The target is a mammalian phospholipase A2, an enzyme that hydrolyzes phospholipids. Its site spans helices and loops, with exposed nonpolar side chains flanked by charged ones.

Target sequence: MKTLLLLAVTMAIGLLQVHGTMADFQKMIKFTTGKEPLTSYGFYGCHCGAGSRGTPKDATDWCCRAHDCCYENLKKRGCRTTFQSYNFIFQRGQIVCGDQDFCKRRLCQCDKTAADCLDRNRRTYNKNLQYYNNLLCFGSAPKC

Starting minibinder, 81 residues: NEEVEKHLDGMQQLAERVKAGDDEHALFLAMFAKHFKKKGPKLSERAKRLLADIKSVVEKVAAKSPEDEAATYREYLKELD

Modelled complex:
Amino acid sequence: MKTLLLLAVTMAIGLLQVHGTMADFQKMIKFTTGKEPLTSYGFYGCHCGAGSRGTPKDATDWCCRAHDCCYENLKKRGCRTTFQSYNFIFQRGQIVCGDQDFCKRRLCQCDKTAADCLDRNRRTYNKNLQYYNNLLCFGSAPKC
Amino acid sequence: NEEVEKHLDGMQQLAERVKAGDDEHALFLAMFAKHFKKKGPKLSERAKRLLADIKSVVEKVAAKSPEDEAATYREYLKELD
């Protein structure tokens, strides 16, 4: 009975661990920028969130393009990205990626680099780009 | 109110991309839908129809996904009920 209950709780906790890299990345963005990740960056410009084409609109959008390139490189190397979780901590105002396997460490670094980039460019964040219509993103994305 | 409609526009466009085969963004779609449902005090008829459409779209992607990924999708789908 305790074993069955423990298994049920473990399964529920495991299923509630819907954190993959997307949840981890959201925590990083909130930590560095103070902005709500999904609403602030989920549809921003041509490359933040779901966007994948056109010339990046500004410095914030370029952070997201570089992040997309970082993920593309990891996928080419056989790493999981979207569903992969990793270990990291916040220490002295910084994101610190833990010692872990190659794919997890590199994925953590992709997200850290992007979160830090978004923070550095916070002063030029443009609300007119917050919910940008991707149909206005013409042409191919810059090559990685 | 305008911001809410813009958010719905973004989710609708993303749902159309996933329907067209952009399966890699289905988890984003599920996360946005969960966030929107959680934050909205009352859902408009447009929002209700869009969330139902998103649920269907994510179910189709989950059905063809490896089990560990499908389990993640199922957790988000529960949040959309």

Structures and binding effects here are all model predictions, and experiments might show otherwise.

Binder helix 1 lies along target F43, A50 and Y131. Helix 2 covers target M22, L38 and their neighbors, and helix 4 reaches target R80 and F83. Each variant edits the incumbent, the best binder so far, and is ranked against it.

H25V/E69L changes a loop histidine resting on target A50 and a helix 4 glutamate that forms a salt bridge with target R80 and touches F83. The variant ranks far lower. It cannot be placed reliably on the target; the lost charge pair may be responsible, though either edit could contribute.

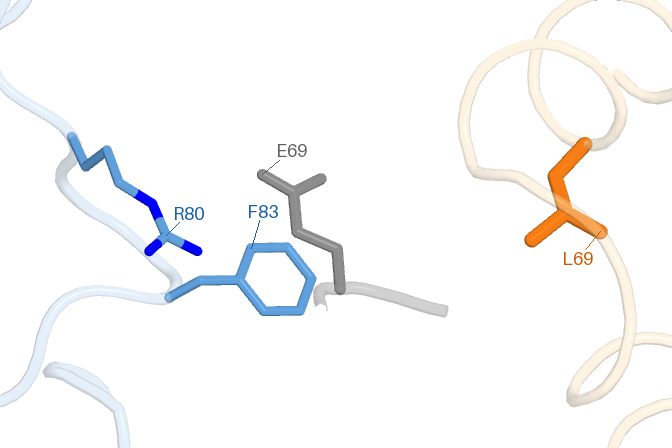
E69L overlaid on the earlier pose near target R80 and F83, with the old side chain gray, the new one orange and target residues blue. Here and below, any dashes link polar atoms that lie close in one sampled model; the text counts only contacts that most of the models share.

L27K/M31S replaces two helix 2 residues, the leucine against target T82 and F83 and the methionine against target M22. A large predicted loss follows, with no dependable pose. Polar side chains probably cover this nonpolar surface poorly.

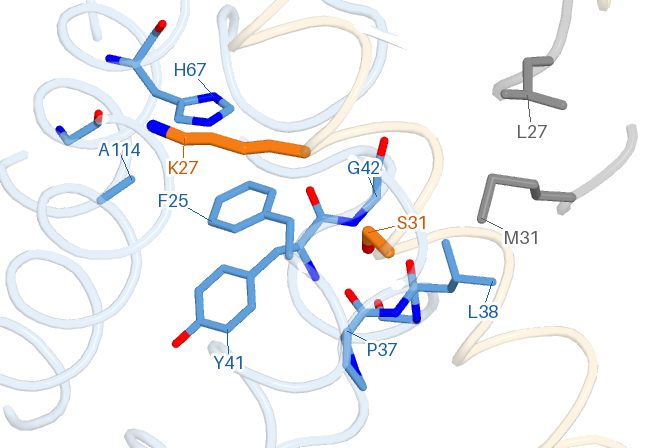
M31S and L27K overlaid on the earlier pose, with target residues including F25, L38 and Y41.

F32R swaps out a helix 2 ring that contacts target L38, G42 and F43. It ranks far lower. Arginine still reaches target L38 and F43 and hydrogen-bonds to the L38 backbone, but this likely fails to repay the cost of partly burying a charge.

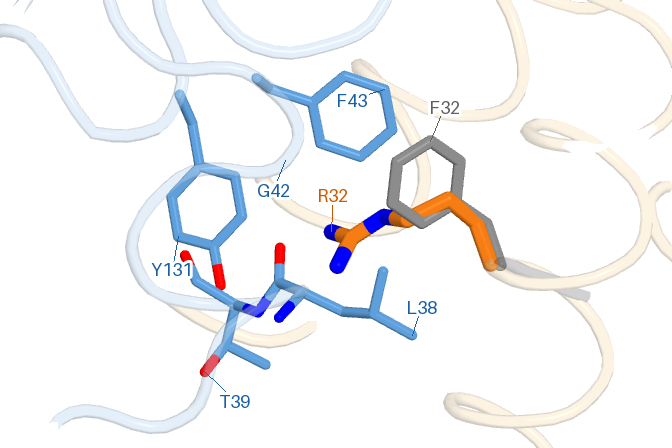
F32R among target L38, T39, G42, F43 and Y131.

E75K reverses the charge of a helix 4 residue touching target V18. The rank is essentially unchanged, and the starting design stays. Lysine keeps the contact, suggesting that charge matters little here.

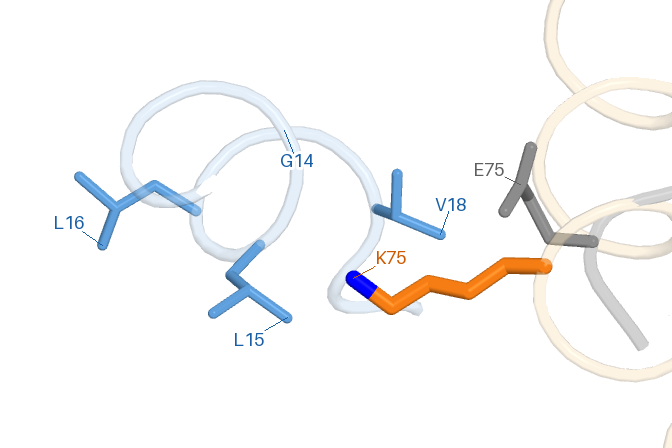
E75K beside target L15, L16 and V18.

G10S adds a side chain in helix 1, where glycine only grazes target F43. The result is a predicted gain, and the variant becomes the incumbent. Serine settles against that ring, as do binder M11 and L14. It may fill a small gap while steadying the helix relative to flexible glycine.

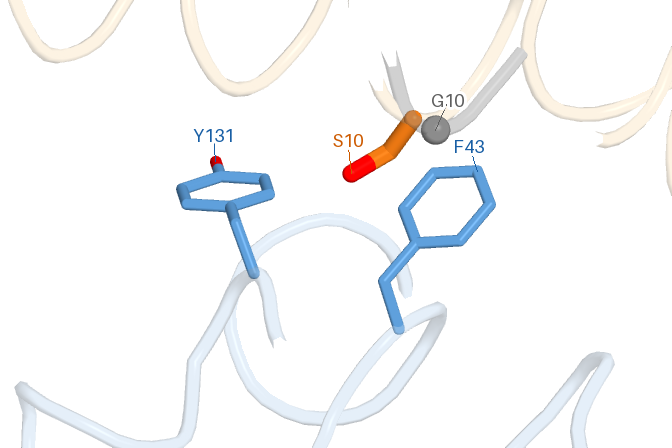
G10S with target F43 and Y131.

F32L/E69R alters the ring over target L38, G42 and F43 and the glutamate beside target R80 and F83. The predicted loss is large, and the binding pose is uncertain. An arginine facing target R80 would plausibly be repelled, so the leucine cannot be judged separately.

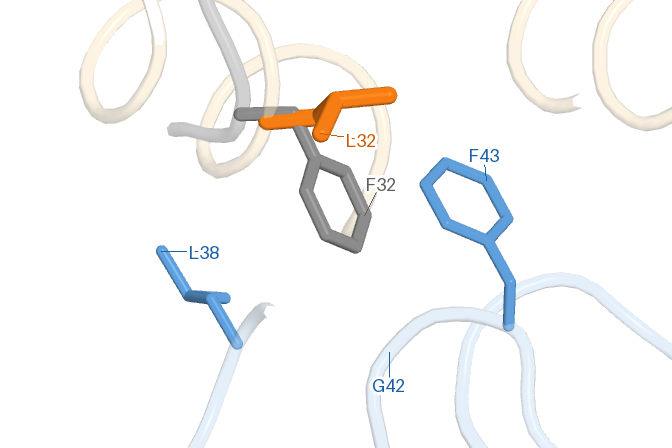
F32L overlaid on the earlier pose near target L38, G42 and F43.

F28V/T72W shrinks a helix 2 residue lying on target M22, G49 and A50 and enlarges a helix 4 residue on target F83. This pair ranks far lower. Valine scarcely reaches target M22, while tryptophan spreads over target H19, G20 and F83. A cavity at position 28, awkward bulk at 72, or both could explain it.

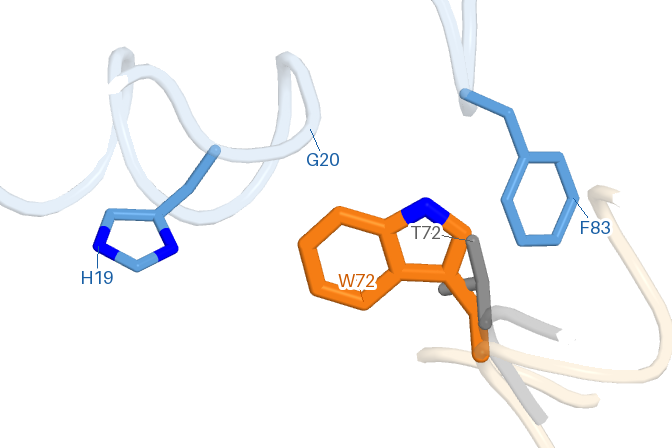
T72W with target H19, G20 and F83.

S10F/Q13H edits the serine on target F43 and a helix 1 glutamine that brushes target N133 and N134. It brings a large predicted loss. Phenylalanine meets target F43, Y131 and Y132, but binder M11 and L14 lose F43, and histidine finds no lasting partner. The ring may prop the helix away from the surface.

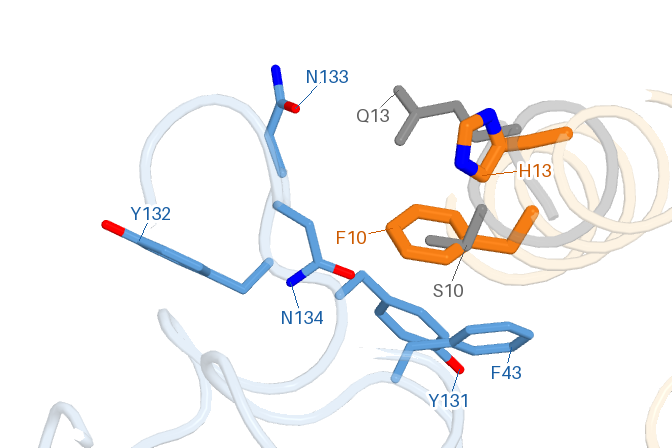
S10F and Q13H near target F43, Y131, Y132, N133 and N134.

R17K replaces a helix 1 arginine hydrogen-bonded to the backbone of target A50. The variant ranks about level and is not kept. Lysine only skims target A50, G51 and N134, so that bond appears dispensable.

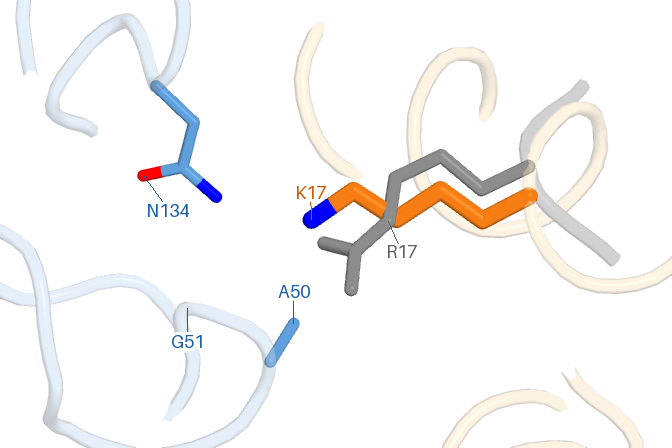
R17K near target A50, G51 and N134.

H25R/T72I changes the histidine on target A50 and the threonine on target F83. There is no clear predicted change, and the incumbent stands. Arginine hydrogen-bonds to the target A50 backbone and isoleucine retains the F83 contact, suggesting some latitude at both positions.

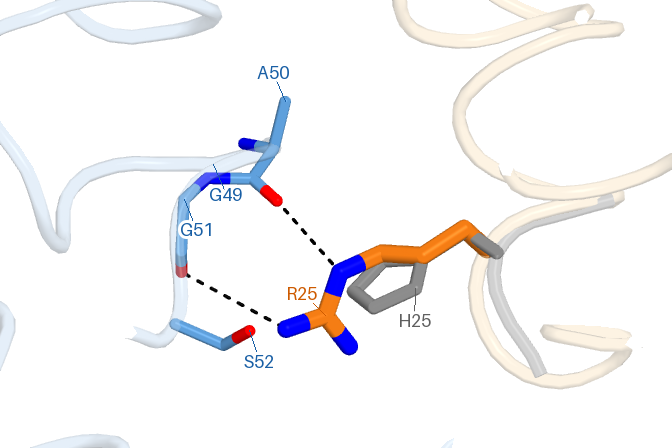
H25R beside target G49, A50, G51 and S52.

Q12R/L27F alters a helix 1 glutamine with no stable target contact and the leucine by target T82 and F83. It ranks lower. Arginine also stays free, and phenylalanine touches target M22, T82 and F83; these contacts do not explain the drop.

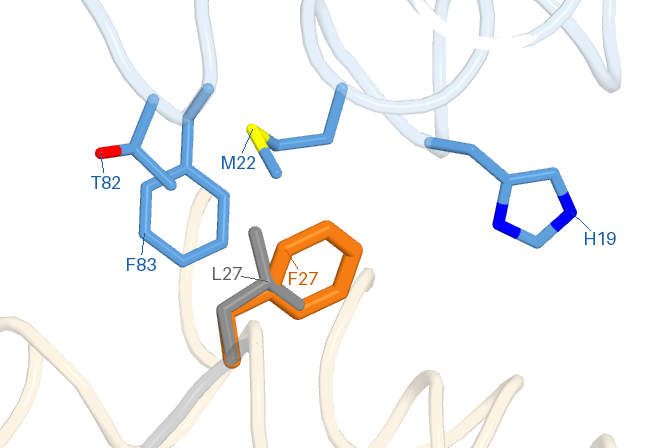
L27F with target H19, M22, T82 and F83.

E69F, on its own, removes the glutamate that pairs with target R80 and leans on F83. The outcome is a large predicted loss, without a reliable pose. This implicates the salt bridge, and fits the earlier variants carrying leucine or arginine here.

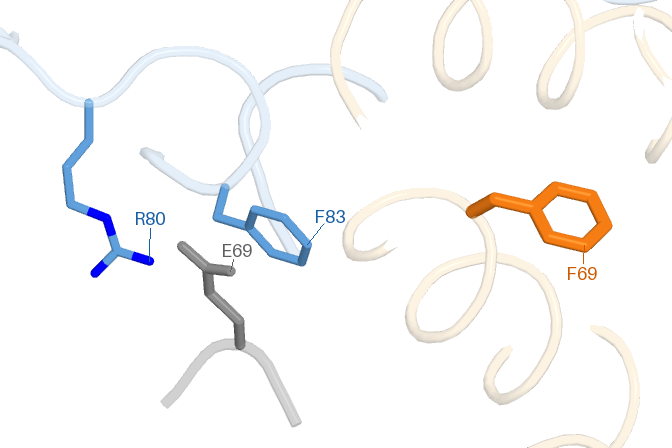
E69F overlaid on the earlier pose near target R80 and F83.

F28L/H35N trims two helix 2 residues, the phenylalanine on target M22, G49 and A50 and the histidine on target E36, L38 and T39. The variant ranks higher, and both edits carry forward. Leucine preserves the ring's partners, while asparagine keeps only target L38. Smaller side chains may seat the helix more comfortably, though neither edit can take sole credit.

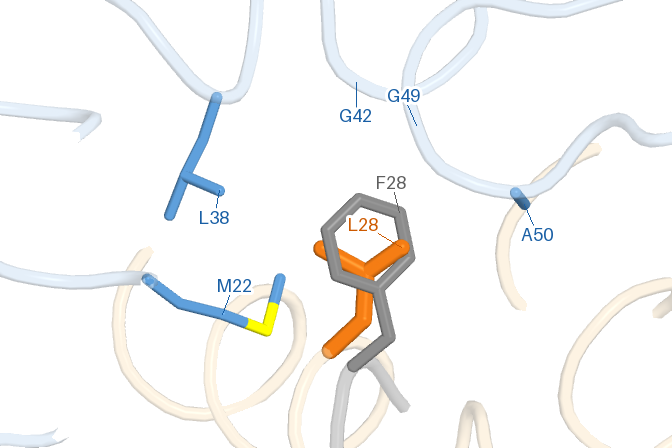
F28L among target M22, L38, G42, G49 and A50.

In helix 1, E3H/L14I changes a glutamate that pairs with target K127 and touches Y131, plus a leucine on target F43 and A50. The rank hardly moves, and neither edit is retained. Isoleucine holds the same partners, whereas histidine gives up the salt bridge, which may therefore contribute little.

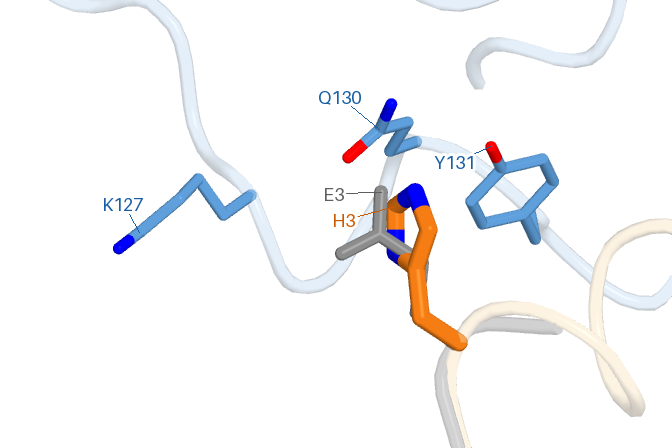
E3H near target K127, Q130 and Y131.

S10N/L28F enlarges the serine on target F43 and the leucine on target M22, G49 and A50. It roughly ties with the incumbent, which stays. Asparagine keeps target F43 and hydrogen-bonds to the Y131 backbone, while phenylalanine contacts only target M22. The edits may each be neutral or may offset one another.

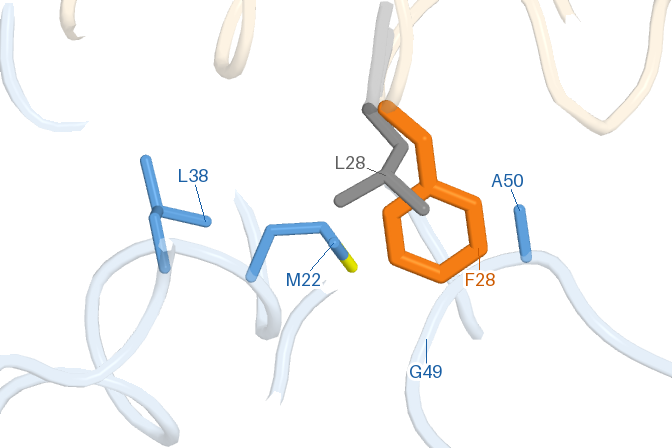
L28F with target M22, L38, G49 and A50.

M31R puts a charge where methionine rests on target M22. A predicted loss results. Arginine contacts target M22, A23, Q26 and L38 and hydrogen-bonds to Q26, yet stripping water from its charged tip probably costs more than these contacts return.

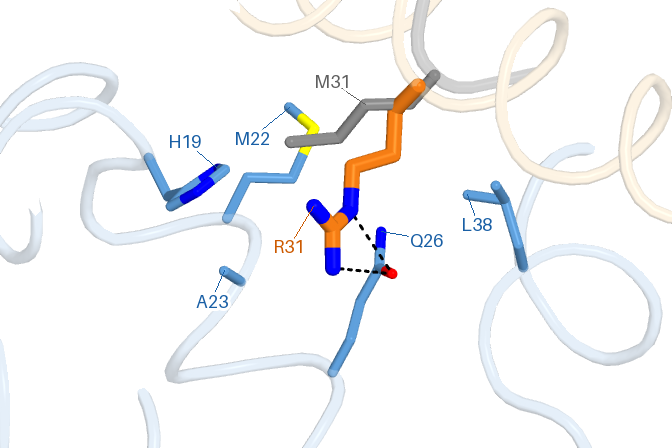
M31R among target M22, A23, Q26 and L38.

F32T/K34V replaces the ring on target L38, G42 and F43 and a helix 2 lysine with no persistent target contact. The pair ranks higher and becomes the incumbent. Threonine touches only target F43, valine stays off the interface, and binder H7 gains a hydrogen bond to target Y131. A small, uncharged residue at 32 may let the helices settle differently, but an indirect effect of valine is also possible.

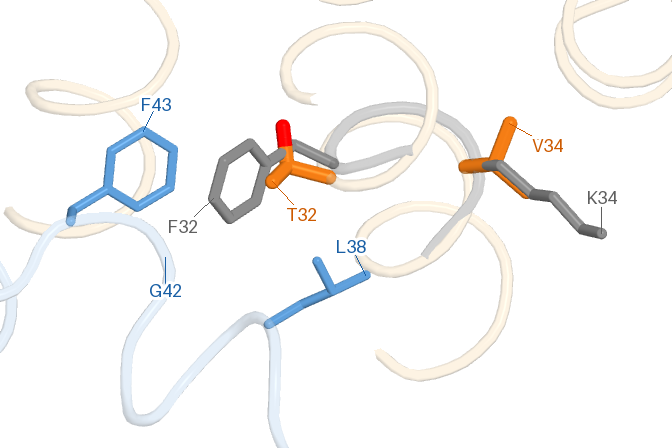
F32T and K34V, with target L38, G42 and F43.

L14F/L28V edits two leucines, the first on target F43 and A50, the second on target M22, G49 and A50. This variant ranks lower. Phenylalanine keeps its position's partners, but valine loses contact, and binder H7 loses its hydrogen bond even as binder Q13 gains one. Valine seems too short for position 28, consistent with F28V/T72W.

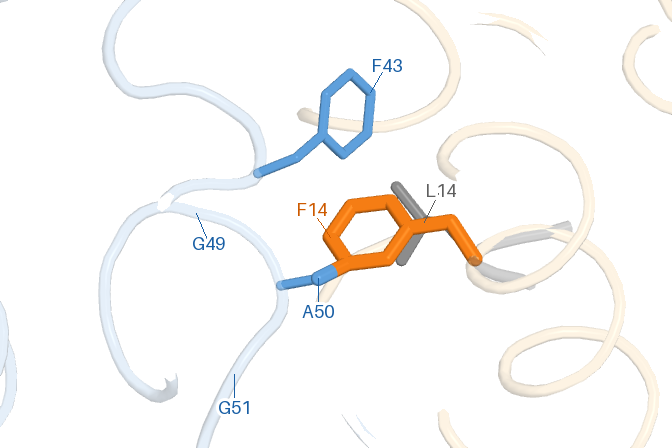
L14F near target F43, G49, A50 and G51.

K6R exchanges a helix 1 lysine lying against target Y131. The prediction is much the same, so the edit is not kept. Arginine lies on the same ring, and either long side chain seems adequate.

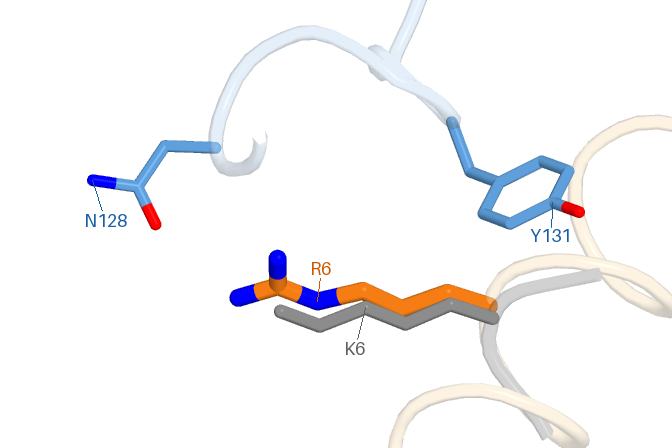
K6R beside target N128 and Y131.

The best design carries G10S/F28L/F32T/K34V/H35N. It ranks far higher than the start, and its interface is predicted with confidence.

Final sequence: NEEVEKHLDSMQQLAERVKAGDDEHALLLAMTAVNFKKKGPKLSERAKRLLADIKSVVEKVAAKSPEDEAATYREYLKELD

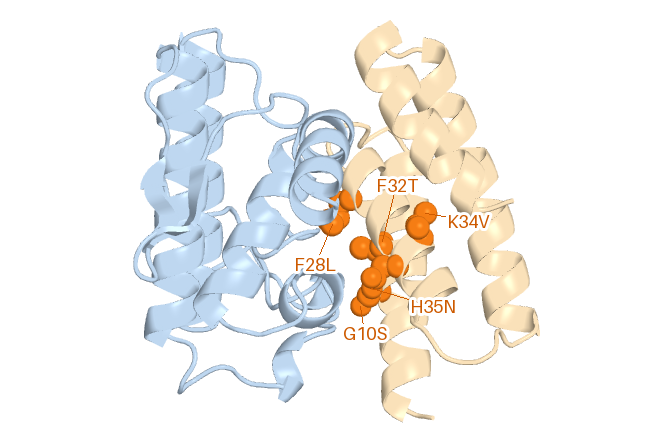
The final complex, with the target pale blue, the binder pale orange and side chains that differ from the start as orange spheres.

Against this target, the predictions favor a nonpolar center of moderate bulk beside an acidic anchor. Binder E69, alongside D68, pairs with target R80, and every variant replacing E69 ranks far lower. Binder L27, L28 and M31 cover target M22, while binder L27, T72 and Y73 surround target F83. Around target F43, the preference is for compact, uncharged residues at binder positions 10 and 32, supported by nonpolar M11 and L14. The evidence for binder L28, T32 and N35 comes only from paired edits.

Binder positions 3, 6, 17 and 75 appear more forgiving. The predictions disfavor arginine at 31 or 32, even with an added hydrogen bond, and, less certainly, valine at 28 or a large ring at 10, 27 or 72. A close fit appears to matter more than reaching additional target residues.